# Mutating a minibinder against an Anaerotignum HNH endonuclease

The target is an HNH endonuclease from Anaerotignum, or possibly one domain of it.

Target sequence: MADSYTTLNTMLMANHIPPETAEQIICDTLRFLQFQSICDTLRADRNKYIRWLSLSRQMLHPAEFAREITKNLCHCRLDEESYHLMGKWLLAFFRKKDYRVIYPQKIRTDLLHQQHCHCAICNELITDHAELDHIIPWKYVGDELDNNLQLLCFTCNRSKKASPLYQLQMLLRTGKAWSQTPA

Starting binder: MNEEEKEIKRYEFLFEFLKYMVKINKSNKKEDREKLKEEGRKLIKEAEKFGKENGSPEYLKRAIKRFKLFLE

This is the structural model for those sequences.
């Protein structure tokens, strides 16, 4: 892990990734890691799961719920945008179903257009036969989270599930996912 | 120090912050977390000093602010 971060820093400089982009990727990674930690804790302890599910139903504001559960389970403090995002993810986590939604072909076509025919991670050219992937993993939020789908090439799809930092690593190898500048 | 060396150092701070936040998140013992947090606060002081002496772009200011909040 420590050696991986030193290698990552070297790759960032070698690929000229804009530092604001690197900072945002780090921010998003931390948000997901905190969310993952909370979900894993709740799945490991039924009494905690029941208590926090009950509190989620009583609280009107998802960001306030996220703040409270992070304070209690993670012993850290995050910014307000993080609580807003995590609140949405936590609601989806509690509402997750045991079955997958089957998406119509139009969803793939729309995503391909939005992604300009490029893989969301490595930015290689793809078609509408590319792999449909959940940005926040299905195992945590199922299909309960809006705008949570992306298209990945075969290679990235196979490799993403191996690491929560995979998207960051692939971005740094290619340098392409963040190089799209409007003319 | 030239501008390229300064930018390398700024990137190093960003990834050192991430390294500490990941270690703290994975730590199971309060005592270990508090030791890591104290180390993180020293790193913040180093980053602030570097920024004062060499310039602190907005991305570095945001990263420092976020890390400070995390360590509270």
């Amino acid at each position: 892990m420590a050696d991986s971060y030193t290698t990552l820093n070297t790759m960032l400089m070698a690929n000229h990734i804009p530092p604001e982009t690197a900072e945002q990727i780090i921010c998003d990674t931390l948000r997901f890691l905190q969310f993952q930690s909370i979900c894993d804790t709740l799945r490991a302890d039924r009494n905690k799961y029941i208590r926090w599910l009950s509190l989620s139903r009583q609280m009107l504001h998802p960001a306030e719920f996220a703040r409270e559960i992070t304070k209690n389970l993670c012993h850290c403090r995050l910014d307000e945008e993080s609580y807003h995002l995590m609140g949405k993810w936590l609601l989806a986590f509690f509402r997750k179903k045991d079955y997958r939604v089957i998406y119509p072909q139009k969803i793939r076509t729309d995503l391909l257009h939005q992604q300009h025919c490029h893989c969301a991670i490595c930015n290689e050219l793809i078609t509408d036969h590319a792999e449909l992937d959940h940005i926040i993993p299905w195992k945590y939020v199922g299909d309960e989270l809006d705008n949570n789908l992306q298209l990945l090439c075969f290679t990235c799809n196979r490799s993403k599930k191996a690491s929560p930092l995979y998207q960051l690593q692939m971005l740094l190898r290619t340098g392409k996912a963040w190089s799209q500048t409007p003319a | 120090m030239n501008e390229e060396e300064k930018e390398i150092k700024r990137y190093e701070f960003l990834f050192e912050f991430l390294k500490y936040m990941v270690k703290i998140n994975k730590s199971n013992k309060k005592e270990d977390r508090e030791k890591l947090k104290e180390e993180g606060r020293k790193l913040i002081k180093e980053a602030e000093k570097f920024g004062k002496e060499n310039g602190s772009p907005e991305y570095l200011k945001r990263a420092i602010k976020r890390f400070k909040l995390f360590l509270e």

Every structure here, and the effect of every mutation, is inferred from computer predictions rather than measured.

## Y59K

Is the Y59K mutant better than, worse than or tied with the template, our best design so far and for now the starting binder? Far worse, by prediction. The binder's Y59, on helix 3, lies against the target's P19, E20 and E23, and with lysine no reliable complex emerges. A positive charge might seem to suit those glutamates, but the broad ring probably matters more.

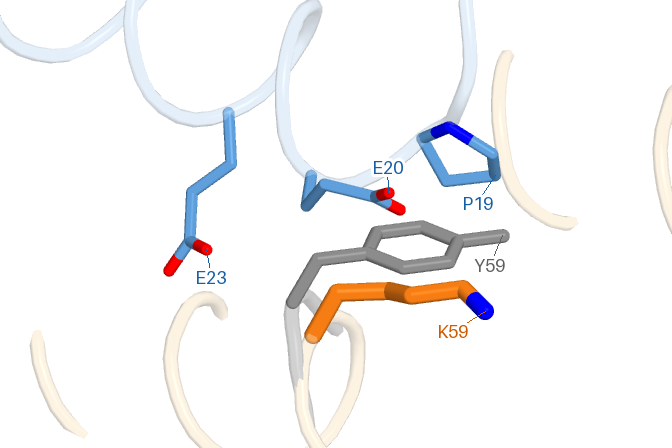
Y59K beside the target's P19, E20 and E23, with the old side chain gray, the new one orange and target residues blue. Here and below, any dashes link polar atoms that lie close in one sampled model; only those that persist from model to model count as bonds in the text.

## R66D

Should we prioritize R66D when choosing binders to make? No, predicted binding falls sharply. R66, on helix 3, forms salt bridges with the target's E23 and D79 and rests against C27. The mutant cannot be placed with confidence, plausibly because aspartate brings a short, negative side chain to an acidic patch.

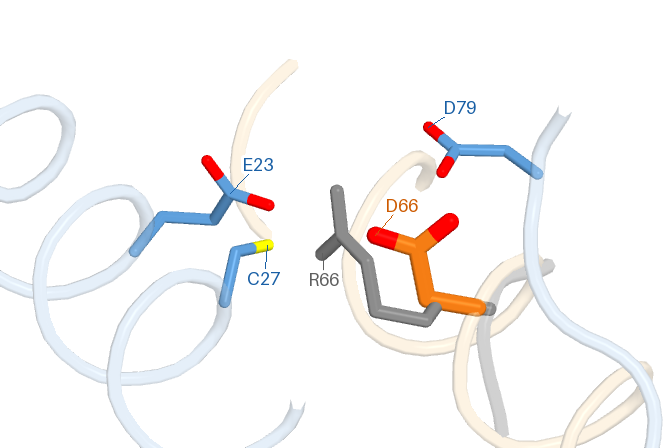
R66D with the target's E23, C27 and D79.

## L18N and K19Y

Is it true that L18N and K19Y together leave binding unaffected? No, it is expected to drop steeply. On helix 1, L18 touches the target's Y5, I26 and L30, whereas asparagine keeps only I26. Tyrosine at 19 merely grazes the target's Y5, which lysine lay against. The binder's I8 also loses M13, and its F15 trades L8 and I26 for M13. A polar residue on a hydrophobic surface is a likely culprit, but the two mutations cannot be separated.

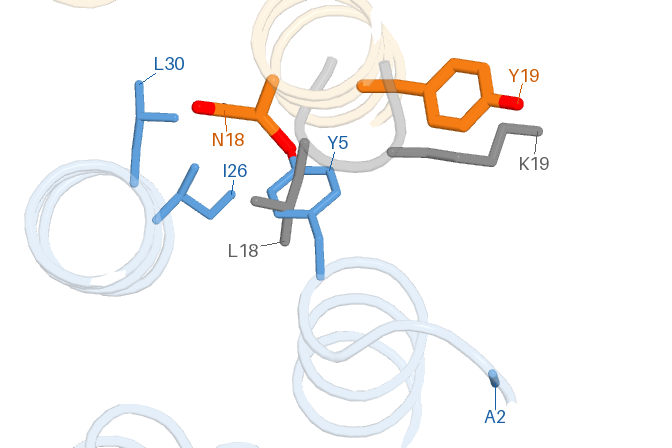
L18N and K19Y with the target's A2, Y5, I26 and L30.

## I8M

How should we tag I8M: better, worse or tie? The prediction is a tie. Isoleucine and methionine at this helix 1 position both meet the target's M13, so one hydrophobic side chain seems to serve as well as the other. The template keeps I8.

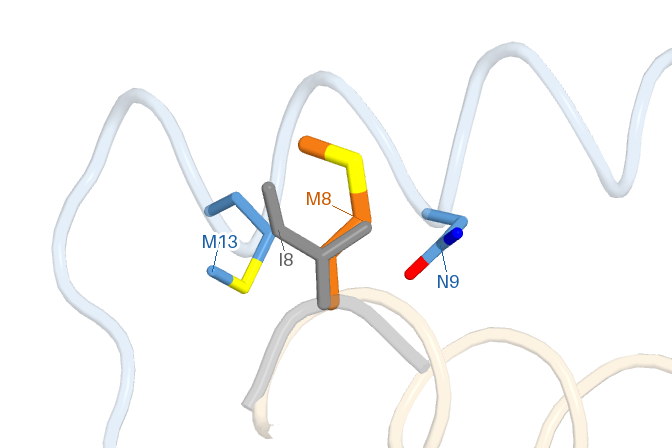
I8M near the target's N9 and M13.

## L69F

Does L69F deserve priority? No, modelled binding is much weaker. L69, on helix 3, sits against R77 and D79 in a target loop, and phenylalanine leaves the binder without a dependable placement. The ring may be too large or rigid for that space.

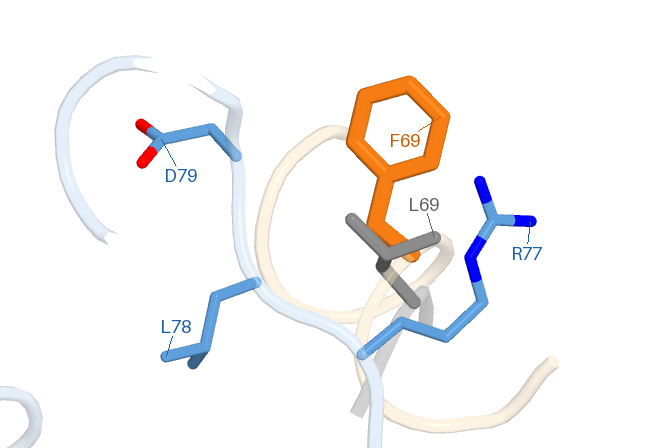
L69F beside the target's R77, L78 and D79.

## I8V and F70Y

Would I8V with F70Y leave binding as it is? No, it is predicted to rise. Valine at 8 only brushes the target's N9 and M13. On helix 3, tyrosine at 70 preserves phenylalanine's contacts with the target's C76 and L78 and its backbone hydrogen bond to R77. It also reaches L30 and Q34, hydrogen bonding to the latter. The added hydroxyl is an attractive explanation, although neither mutation is tested alone. Both enter the template.

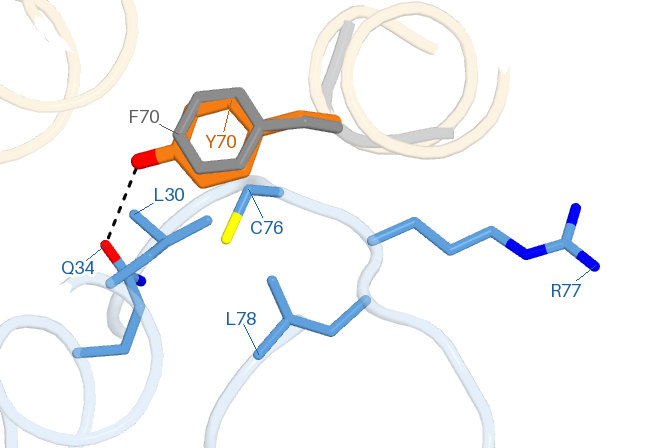
F70Y among the target's L30, Q34, C76, R77 and L78.

## L69F and E72V

Better, worse or tied for L69F combined with E72V? The computed result is far worse. In the template, L69 lies along the target's R77, L78 and D79, while E72, at the binder's tail, forms a salt bridge with R77. The mutant has no trustworthy bound arrangement. Valine cannot make that bridge, but L69F alone was already very damaging, so we cannot tell what E72V costs.

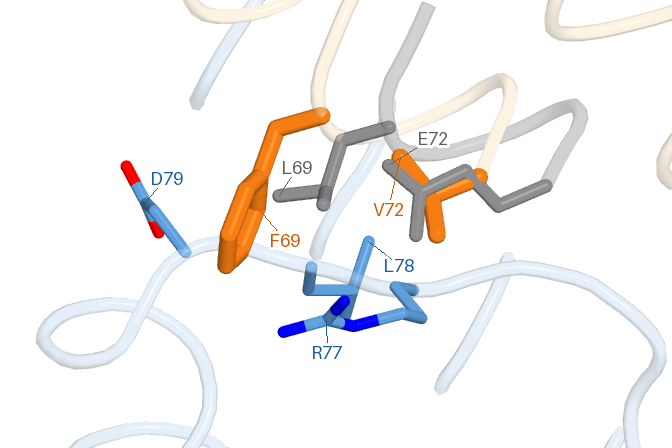
L69F and E72V with the target's R77, L78 and D79.

## R66K

Should R66K move up our list? No, expected binding drops a long way. Lysine retains arginine's salt bridge to the target's E23 and its contact with C27, and adds a bridge to D79 while coming near the positive R31. The starting binder's arginine had those same neighbors, so the contacts do not explain the loss. With aspartate also disfavored, the site may need arginine's reach and flat guanidinium group as well as its charge.

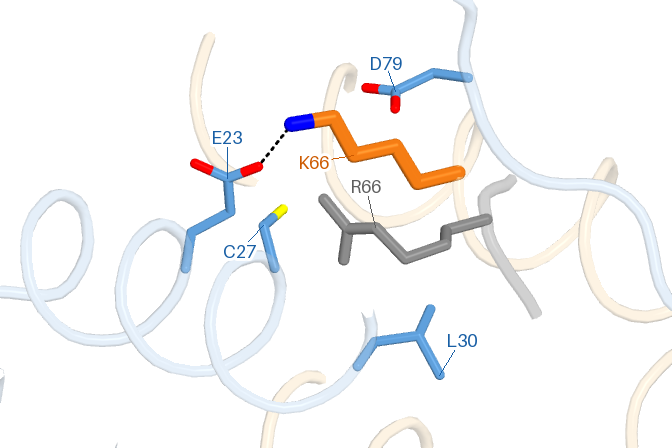
R66K with the target's E23, C27, L30 and D79.

## L14F

Is binding indifferent to L14F? No, the prediction has it falling. L14, on helix 1, touches the target's I26, and phenylalanine touches both I26 and E23. More contact need not mean a better fit: the ring may crowd E23, the partner of the binder's R66.

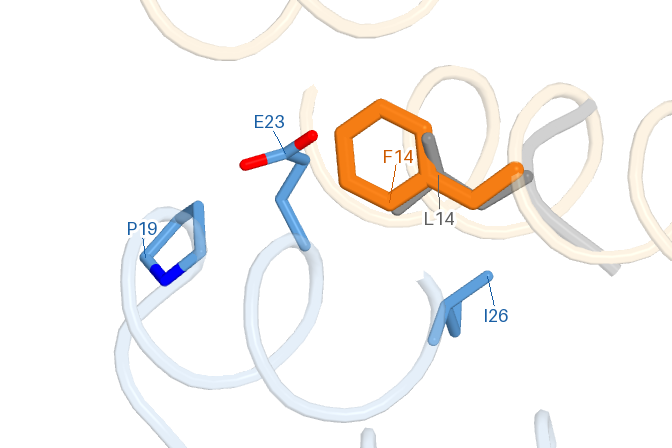
L14F near the target's P19, E23 and I26.

## E4M

Which tag fits E4M: better, worse or tie? A predicted tie. Near the start of helix 1, neither glutamate nor methionine makes lasting contact with the target, which probably explains why the charge matters so little. E4 stays.

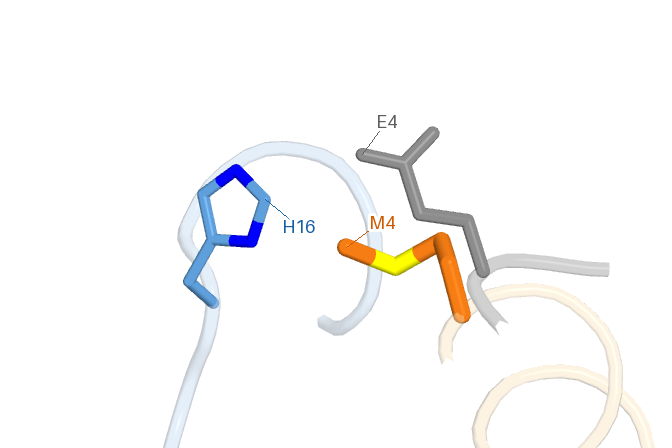
E4M with the target's H16.

## F15M

Should we favor making F15M? There is no particular reason to, as computed binding is about the same. F15, on helix 1, nestles among the target's L8, N9, L12 and I26, and methionine reaches them all. This largely hydrophobic patch apparently does not require a ring. The template retains F15.

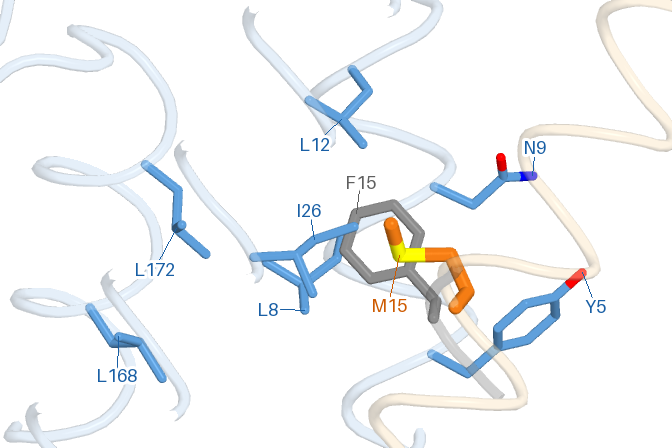
F15M with the target's Y5, L8, N9, L12, I26, L168 and L172.

## E7P and Y59H

Is it true that E7P plus Y59H makes no difference? No, predicted binding drops heavily. On helix 1, E7 skims the target's M13 and P19, while proline settles against M13. Histidine at 59 keeps the target's P19 but loses E20 and E23. Proline can distort a helix, and the smaller ring covers less surface, so either could be responsible. The loss is at least consistent with Y59K.

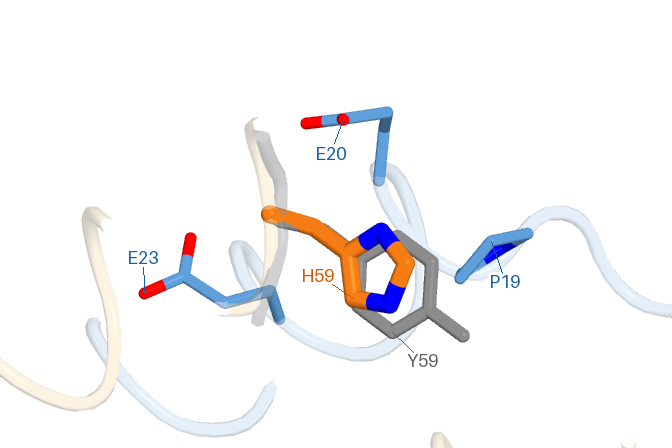
Y59H beside the target's P19, E20 and E23.

## Y11T

Does Y11T come out better, worse or tied? Better, according to the prediction. Y11, on helix 1, touches the target's N9, L12, M13 and P19 and hydrogen bonds to the backbone of I17. Threonine gives up P19 and I17, keeps L12 and M13, and hydrogen bonds to N9. That bond may help, or shedding bulk may let the helix sit more comfortably. T11 joins the template.

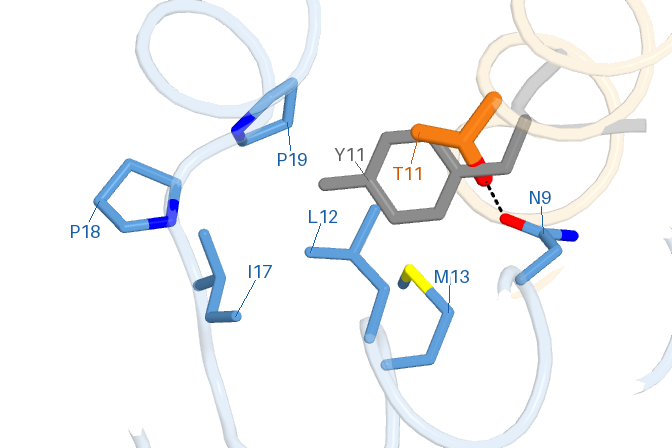
Y11T with the target's N9, L12, M13, I17, P18 and P19.

## K19R

Is K19R worth prioritizing? Not especially, since modelled binding is essentially unchanged. In this template, K19 forms a salt bridge with the target's D3 and leans on Y5. Arginine keeps only Y5, suggesting that the bridge contributes little. K19 remains.

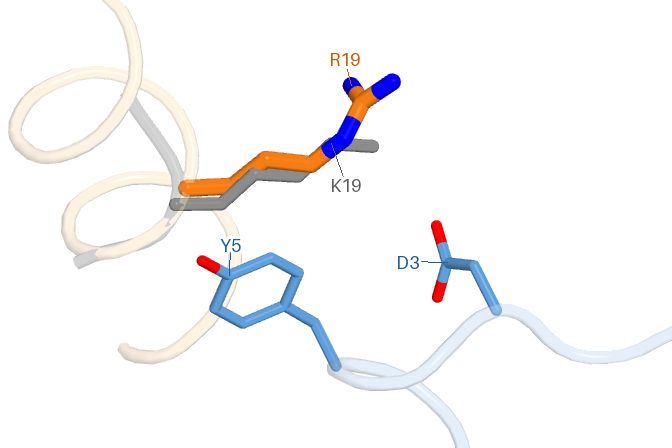
K19R beside the target's D3 and Y5.

## F15S

Would F15S leave binding untouched? No, it is expected to weaken. Serine hydrogen bonds to the target's N9 but abandons L8, L12 and I26. Elsewhere, the binder's T11 loses its bond to N9, and its R62 gains a salt bridge to the target's E20. Since methionine was tolerated, the likely need here is a sizeable hydrophobic side chain.

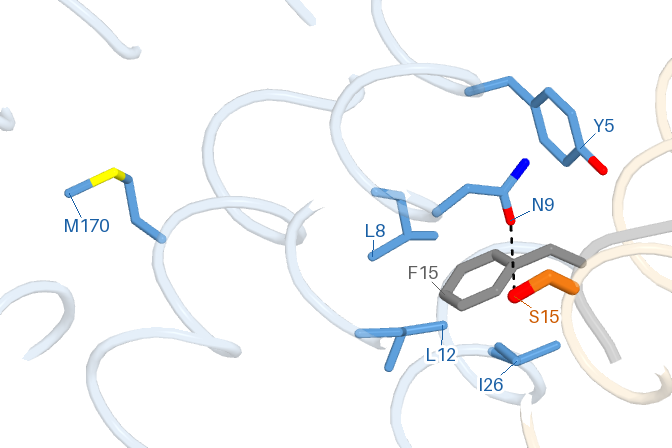
F15S with the target's Y5, L8, N9, L12, I26 and M170.

## A63V

Better, worse or tie for A63V? Far worse in the prediction. A63, on helix 3, makes only glancing contact with the target's E23, yet valine leaves no convincing complex. That light contact explains little, though a branched side chain might crowd E23 or disturb the binder's own helical packing.

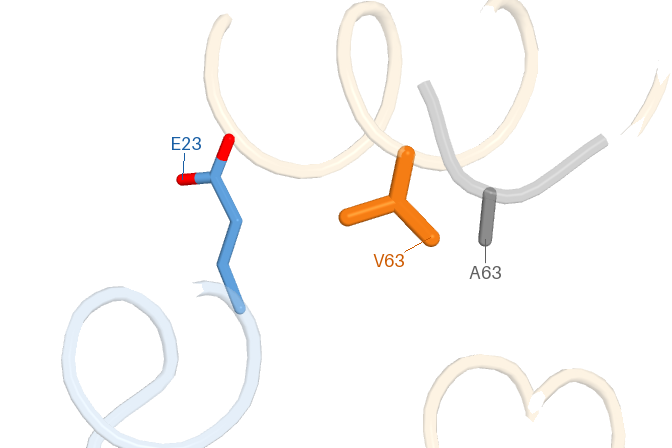
A63V next to the target's E23.

## N25Y

Should N25Y go to the front of the queue? Nothing argues for it, because predicted binding holds about level. N25, on helix 1, touches the target's L33 and hydrogen bonds to Q34. Tyrosine loses that bond but spreads over L30, L33, Q34 and S37. The binder's L18 and L69 gain contact with the target's L30 and L78 respectively, while its Y70 stops resting against Q34. Gains and losses may cancel, and N25 is kept.

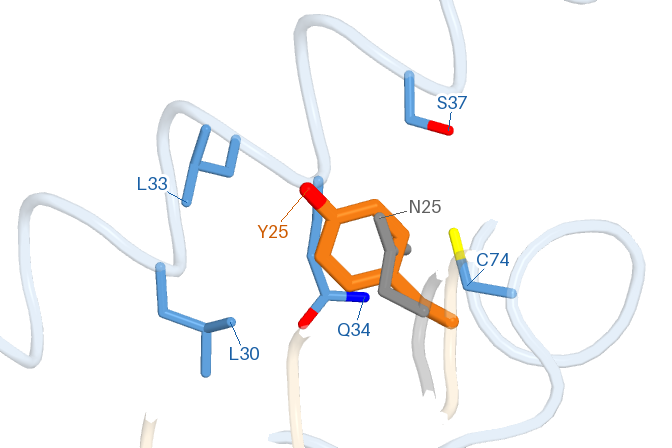
N25Y with the target's L30, L33, Q34, S37 and C74.

## L14D

Is it true that L14D leaves binding unaffected? No, computed binding rises, and this mutant becomes the template. Leucine, which in the preceding template touches the target's E23, gives way to an aspartate against I26. The binder's L18 gains the target's L30 and its R62 settles against E23, while its T11 loses the hydrogen bond to N9. An acid is not an obvious partner for isoleucine, but given L14F, a smaller side chain may give its neighbors room to fit.

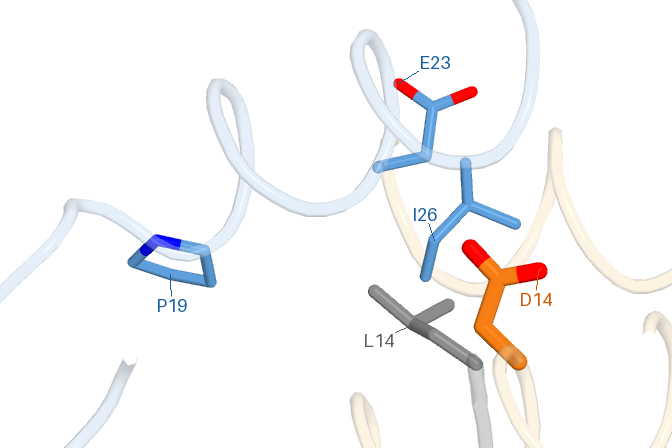
L14D near the target's P19, E23 and I26.

## What does this target want from a binder?

The best design carries I8V, Y11T, L14D and F70Y. It is predicted to bind far better than the starting binder, with a confidently modelled interface.

Final binder: MNEEEKEVKRTEFDFEFLKYMVKINKSNKKEDREKLKEEGRKLIKEAEKFGKENGSPEYLKRAIKRFKLYLE

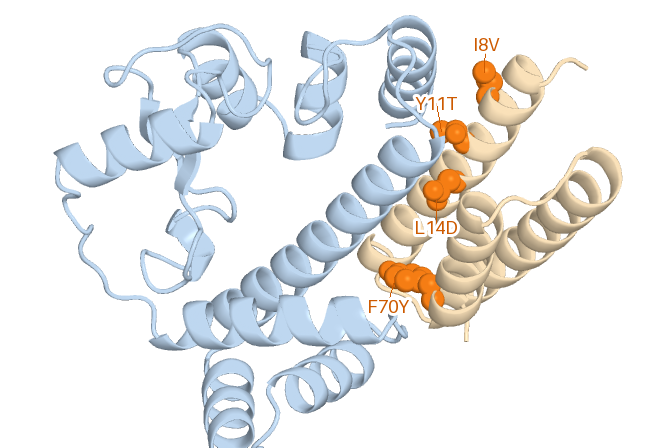
The whole final complex, with the target pale blue, the binder pale orange and side chains that differ from the start as orange spheres.

On helix 1, the predictions favor a substantial hydrophobic residue at 15, phenylalanine or methionine, against the target's L8, L12 and I26. L18 and M21 extend that surface toward the target's L30. Smaller side chains are favored at 11 and 14, where threonine and aspartate do well, while the substitutions tried singly at 4, 8, 19 and 25 matter little.

On helix 3, they favor Y59 over the target's P19, E20 and E23, and arginine specifically at 66, which joins R62 in pairing with E23. The binder's L69, Y70 and E72 hold the target loop around R77, with Y70 also hydrogen bonding to Q34.

The predictions argue against added bulk at binder positions 14, 63 and 69, a small polar residue at 15, lysine at 59, and lysine or aspartate at 66. They also disfavor the pairs L18N with K19Y and E7P with Y59H. Throughout, they appear to reward side chains that fit over side chains that simply touch more of the target.